Mutating a minibinder against archemetzincin

A tryptophan on a loop was the landmark of this site on archemetzincin from Bryobacterales. The site also took in a hydrophobic loop, a short strand and a cluster of histidines.

Target sequence: MLESVELVPAGLAGAVGAPGVEILDRIAVRLARLLHVRIPVRTGALDISAAWHEERQQVWSTEVLALMNGAPRQPGMVRVAYTELDLAVPVLTFVFGEALLGGASAVVSLRRLRNEYYGFPPDEDLLLDRAVKETLHELGHTRGLRHCHDLRCVMSSAHAVERVDIREAAFCRECAEGWSAFG

Starting 70-residue binder: MSSEFFNFNKEFETNEKYKKFYEKLMKRVEERIDDDSDPDEEYEIIVEIYQEALEENPDIAPNIKRVVVI

Computed backbone of the complex, before any changes:
Amino acid sequence: MLESVELVPAGLAGAVGAPGVEILDRIAVRLARLLHVRIPVRTGALDISAAWHEERQQVWSTEVLALMNGAPRQPGMVRVAYTELDLAVPVLTFVFGEALLGGASAVVSLRRLRNEYYGFPPDEDLLLDRAVKETLHELGHTRGLRHCHDLRCVMSSAHAVERVDIREAAFCRECAEGWSAFG
Amino acid sequence: MSSEFFNFNKEFETNEKYKKFYEKLMKRVEERIDDDSDPDEEYEIIVEIYQEALEENPDIAPNIKRVVVI
């Protein structure tokens, strides 16, 4: 049973690339309304320097999950790390996030969710909407859900930010049933 | 043969920790992705290849005992 979701900023040594607490607080408000669980926000940053790959100038998201999985947590808690750094896996140009399927860890990058990345003016409300959708997507993975073929389901695959924008911040009926049955 | 989603990373070619893992990934990409692949199908196939390779090489991410997904 999911009882809480802890939001944690993540960056390199000295908290370089870790998001400020304000955006995590806003994500927490949205998630609490959607999920009806406790959403504590941690102020201390997770050091993800071990997952930094200098040649790509990216953090390898799978290594972040490995770092997180060694840390103790309360029963029924999922932890989501957030970074301003770009994420990738070896075979993809980038990823927005990654999670342990049926597990308790996920990581999300805000970098390619920001308008500025694409050369547009900053839009903090759009960033929030995108981050909530990406967080729900990764939380769905922690509840055992895989990708959905319904493009508006939050579990749909997204290889570009425009595909994130098509999603609703909601699970389709079938994915919602899978979420409820997890466990 | 080039894909907008696939990223060739020299670090994985030459680093002994990742070399076998990378070679496995590249072999499967060549086997399963062709010039006519639909971009959405191609992306999902690449994701599947990565997941399979991690499951077969647990020393790459040693604290992970579960399937990862993107």

All structures and outcomes here were computed, and none came from an experiment. Each mutant was built on, and compared with, the best design so far, called the template.

1. Y18R replaced a tyrosine in the binder's first helix that lay against target Trp60 and hydrogen-bonded to Glu63. The predicted effect on binding was unfavorable. Arginine kept the Trp60 contact, formed a salt bridge with Glu63 and reached target His53, but binder Phe5, Phe6 and Asn7 lost contacts, which may have outweighed those gains.

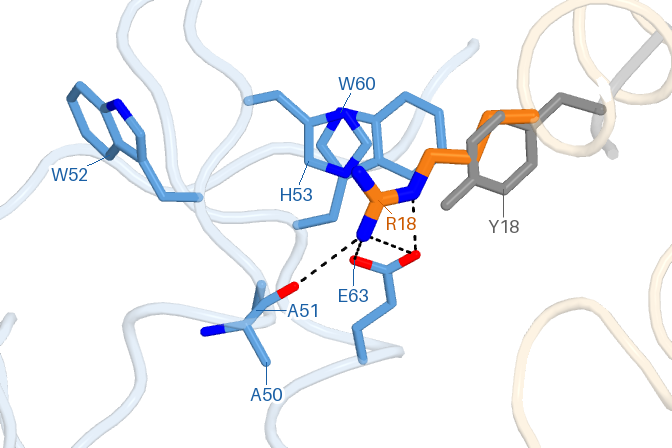
Y18R near target His53, Trp60 and Glu63, with the old side chain gray, the new one orange and target residues blue. Only one of the repeated predictions is pictured each time, with dashes for its possible hydrogen bonds; the text goes by what most predictions agree on, which may be fewer bonds.

2. K65D reversed the charge of a binder loop residue that had no lasting contact with the target. The mutant was predicted to bind more strongly and became the template. Aspartate hydrogen-bonded to target Asn69, probably because its short carboxylate suited that amide.

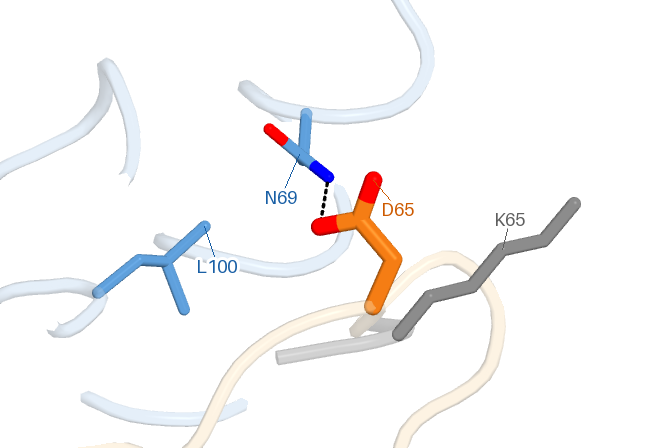
K65D beside target Asn69 and Leu100.

3. Y43I and V67M changed a second-helix tyrosine touching target Leu92 and His159, and a tail valine that touched target Leu101 and paired with its backbone. Modeling suggested that the binder retained its affinity, and the template stayed. Isoleucine kept only His159, while methionine preserved the backbone pairing, which needs no particular side chain.

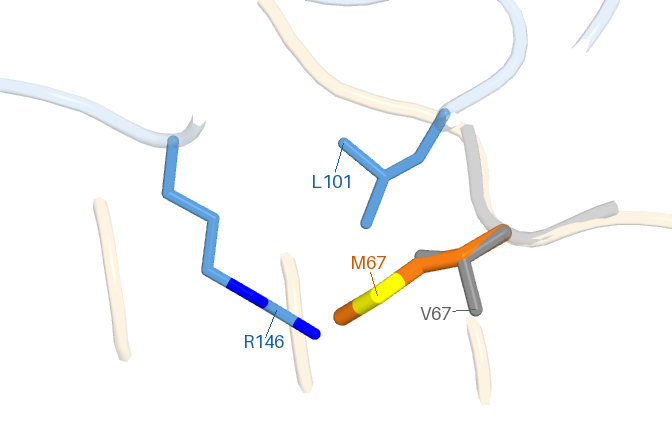
V67M with target Leu101 and Arg146.

4. E44I and I70T altered a second-helix glutamate hydrogen-bonded to target His147 and Ser157, and the terminal isoleucine, nestled against target Val89, Val95 and Glu98. Once both were made, the modeled interaction was undermined. Binder position 44 lost its contacts, and threonine gave up Val89 and a backbone hydrogen bond to target His141. Losing the glutamate's polar bonds was a plausible cause, but neither mutation was tested alone.

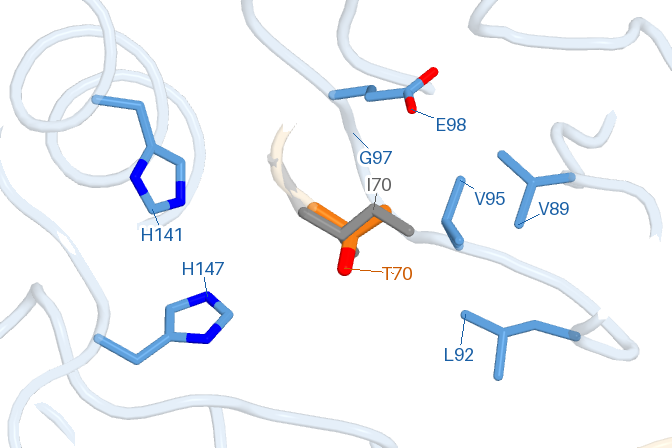
I70T among target Val89, Val95, Glu98 and His141.

5. F21D replaced a first-helix phenylalanine resting on target Trp60. Carrying it, the binder was expected to attach less firmly. Aspartate made no stable contact, and binder Tyr50 and Ile60 also left the tryptophan, suggesting that the charge disrupted the hydrophobic packing around it.

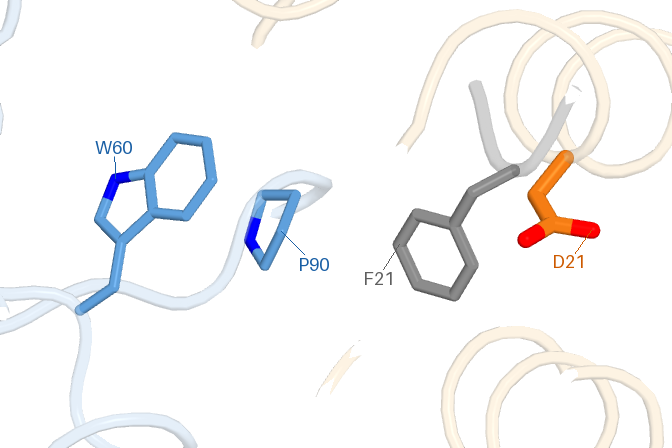
F21D near target Trp60 and Pro90.

6. F12Y and Y18I changed two binder rings on target Trp60, with Phe12 also touching target Pro90 and Tyr18 bonding to target Glu63. In silico, affinity fell sharply. Neither new residue held on to the target, and binder Phe5 and Phe6 lost contacts too. Disturbing both rings probably unseated the N-terminal loop.

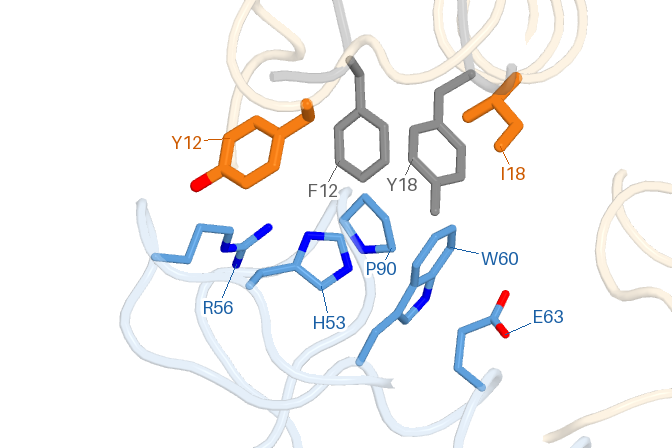
F12Y and Y18I around target Trp60, Glu63 and Pro90.

7. F5Q replaced a loop phenylalanine that touched target His159 and shared a backbone hydrogen bond with Thr93. The predicted effect was neutral, and the mutation was not kept. Glutamine only grazed Thr93, so the original contacts seemed dispensable.

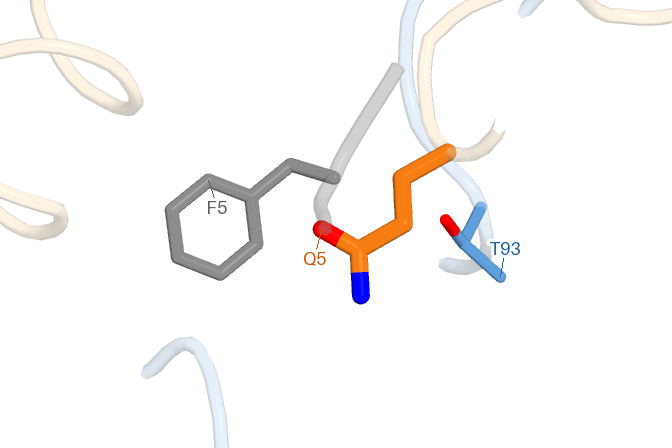
F5Q beside target Thr93, with the old binder superimposed on the new pose.

8. L25I and V69D changed a first-helix leucine on target Val91, and a tail valine that touched target Leu101 and His141 while pairing with the Ala99 backbone. This mutant was computed to bind more strongly, and both mutations were carried forward. Isoleucine kept Val91, aspartate lost only Leu101, and binder Phe21 gained target Pro90. Repacking of the helix or a carboxylate near the target's histidines could have helped.

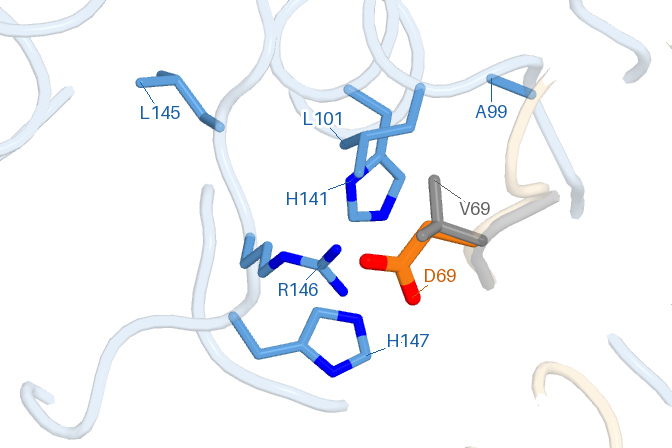
V69D with target Ala99, Leu101, His141 and Arg146.

9. M1L and Y43F altered the binder's first residue, which had no stable contact, and the tyrosine on target Leu92 and His159. Modeled affinity held about level, so the template stayed. Phenylalanine kept both partners and added target Ser157, suggesting that the hydroxyl mattered little.

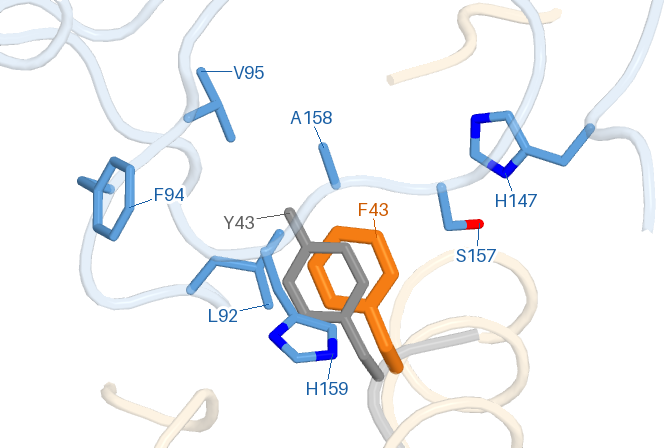
Y43F near target Leu92, Ser157 and His159.

10. I70Y replaced the terminal isoleucine, which sat against target Val89, Val95 and Glu98 while its backbone bonded to His137, His141 and His147. With tyrosine in place, the predicted interaction weakened. It kept the packing and hydrogen-bonded to Glu98, but of the histidines it held only His137. The ring may have been too bulky for this pocket.

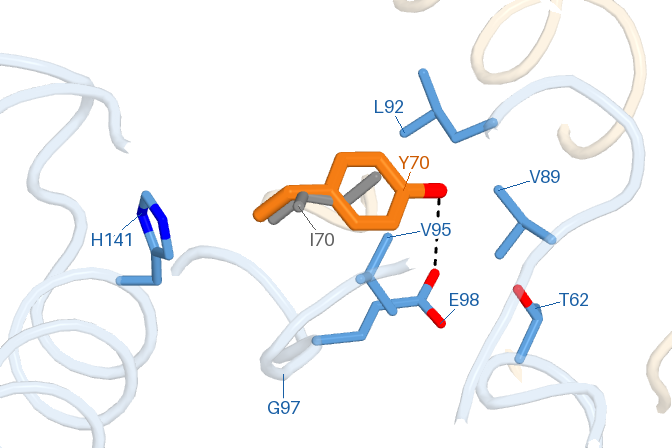
I70Y among target Val89, Val95, Glu98 and His141.

11. F12M and Y18H replaced the loop phenylalanine on target Trp60 and Pro90, and the helix tyrosine on Trp60. With this pair, the binder was expected to hold less firmly. Methionine touched target Arg56 and Pro90, while histidine merely brushed target Trp60 and Glu63. Poorer coverage of the tryptophan was the likely cost.

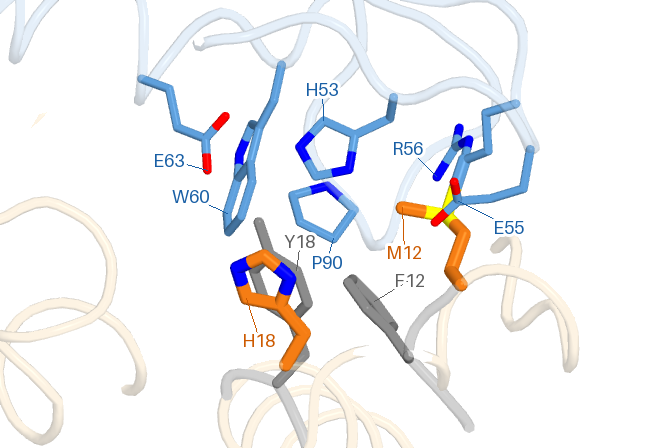
F12M and Y18H near target Arg56, Trp60 and Pro90, with the old binder overlaid on the new pose.

12. E11L and R66M removed two binder loop charges. The glutamate had bonded to target His53 near the like-charged Glu55, and the arginine had lain along target Leu100, Gly102 and Gly103, bonding to the Gly102 backbone. Computed affinity hardly moved, and neither was kept. Leucine made no lasting contact, while methionine retained Leu100 and Gly103. Relief of repulsion may have offset the lost hydrogen bonds.

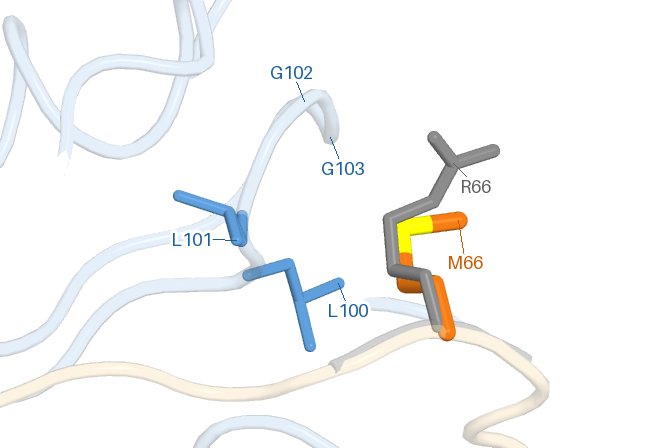
R66M along target Leu100, Gly102 and Gly103.

13. D69T and I70L changed the tail aspartate on target Ala99 and His141, and the isoleucine in the target's Val89 and Val95 pocket. The predicted effect was neutral, leaving the template unchanged. Threonine kept its partners and added target Leu101, while leucine lost Val89 and the backbone bonds to target His141 and His147. Either those losses were tolerable or threonine compensated.

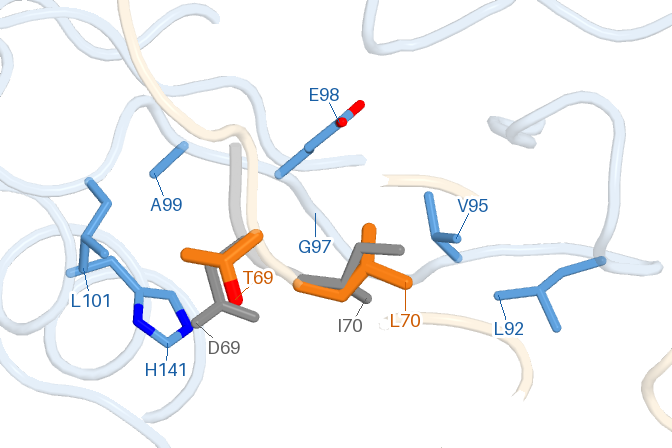
D69T and I70L with target Val95, Glu98, Ala99 and Leu101.

14. Y18W and I25K replaced first-helix residues resting on target Trp60 and Val91, respectively. The mutant was predicted to bind less strongly. The new tryptophan met target Pro90 instead of Trp60, and lysine found no steady partner. A displaced ring, a charge facing a hydrophobic loop, or both could have been responsible.

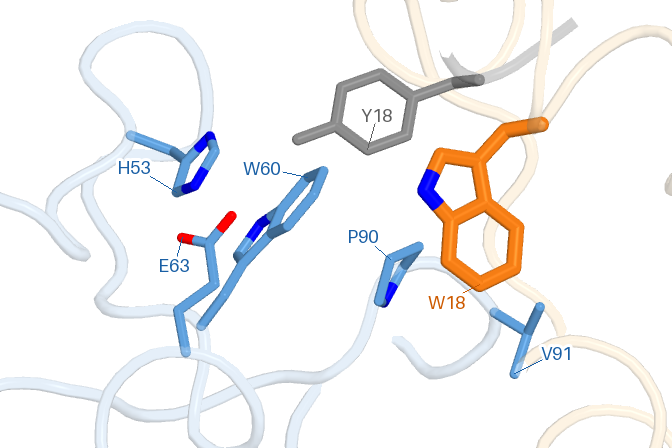
Y18W near target Trp60, Pro90 and Val91.

15. Y43H and V67I changed the tyrosine on target Leu92 and His159, and the valine paired with target Leu101. Modeling indicated similar affinity, so the template stayed. Both replacements kept those contacts, consistent with two tolerant positions.

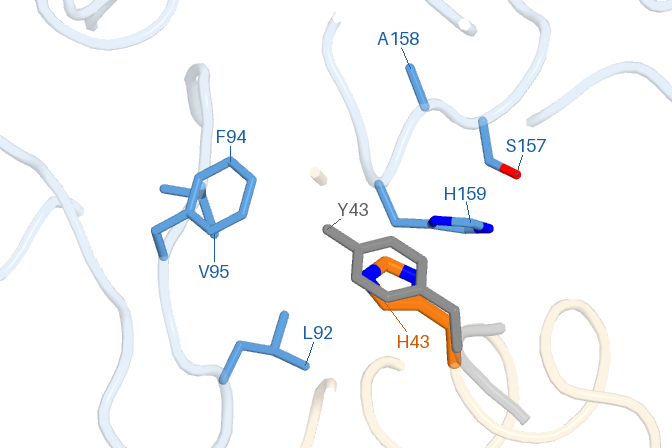
Y43H beside target Leu92 and His159.

16. M1L and V67P altered the binder's unengaged first residue and the tail valine on target Leu101. Once they were made, the modeled interaction was strengthened, and both joined the template. Leucine stayed unengaged, proline kept the packing and backbone bond, and binder Asn7 and Leu54 reached target Leu92 and Thr62, respectively. Proline may have stiffened the tail in its bound shape, though it was not tested alone.

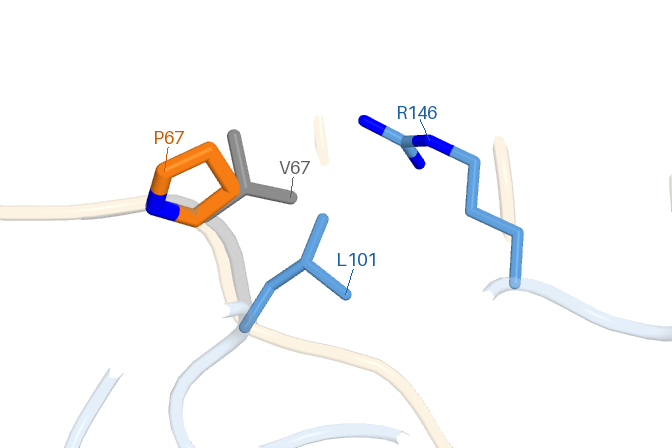
V67P with target Leu101 and Arg146.

17. A61F and N63G changed a loop alanine that skimmed target Thr62 and Ala66, and an asparagine that touched Ala66 and bonded through its backbone to target Asn69. Carrying both, the binder was expected to attach more firmly, and they were kept. Phenylalanine settled against target Trp60, Thr62, Glu63 and Pro90, while glycine retained the Asn69 bond. The ring plausibly filled unused space, and glycine may have eased the loop's turn.

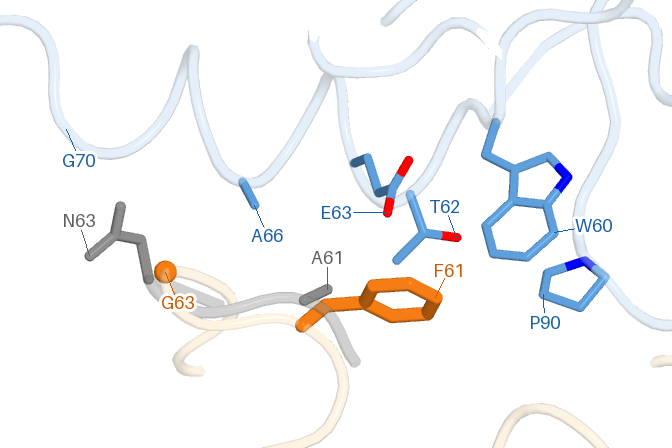
A61F and N63G near target Trp60, Thr62, Glu63 and Pro90.

That last mutant was the best overall, with predicted binding far better than at the start. It combined M1L, L25I, A61F, N63G, K65D, V67P and V69D.

Final sequence: LSSEFFNFNKEFETNEKYKKFYEKIMKRVEERIDDDSDPDEEYEIIVEIYQEALEENPDIFPGIDRPVDI

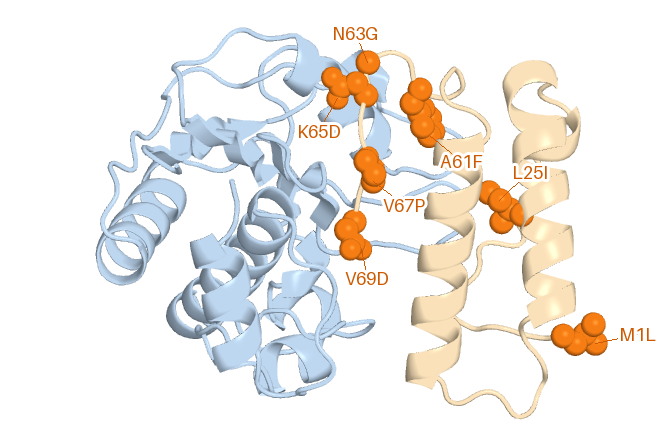
The final complex, with the target pale blue, the binder pale orange and side chains that differ from the start as orange spheres.

The predictions favored aromatic packing around target Trp60 and Pro90, with phenylalanine at binder positions 12, 21 and 61 and tyrosine at 18. Binder Ile25, Ile46 and Tyr50 covered target Val91, although the latter two were never varied. In the binder's tail, the favored residues were Asp65 facing target Asn69, Pro67 and Asp69 pairing with the target backbone, and an aliphatic side chain at 70. Binder Glu44 supplied polar bonds to target His147 and Ser157, while binder positions 5, 11, 43 and 66 tolerated the changes tried. The models argued against replacing the rings at 12 and 18, placing charge at 21 or 25, removing the carboxylate at 44, or ending on tyrosine, though several of those warnings rested on paired mutations.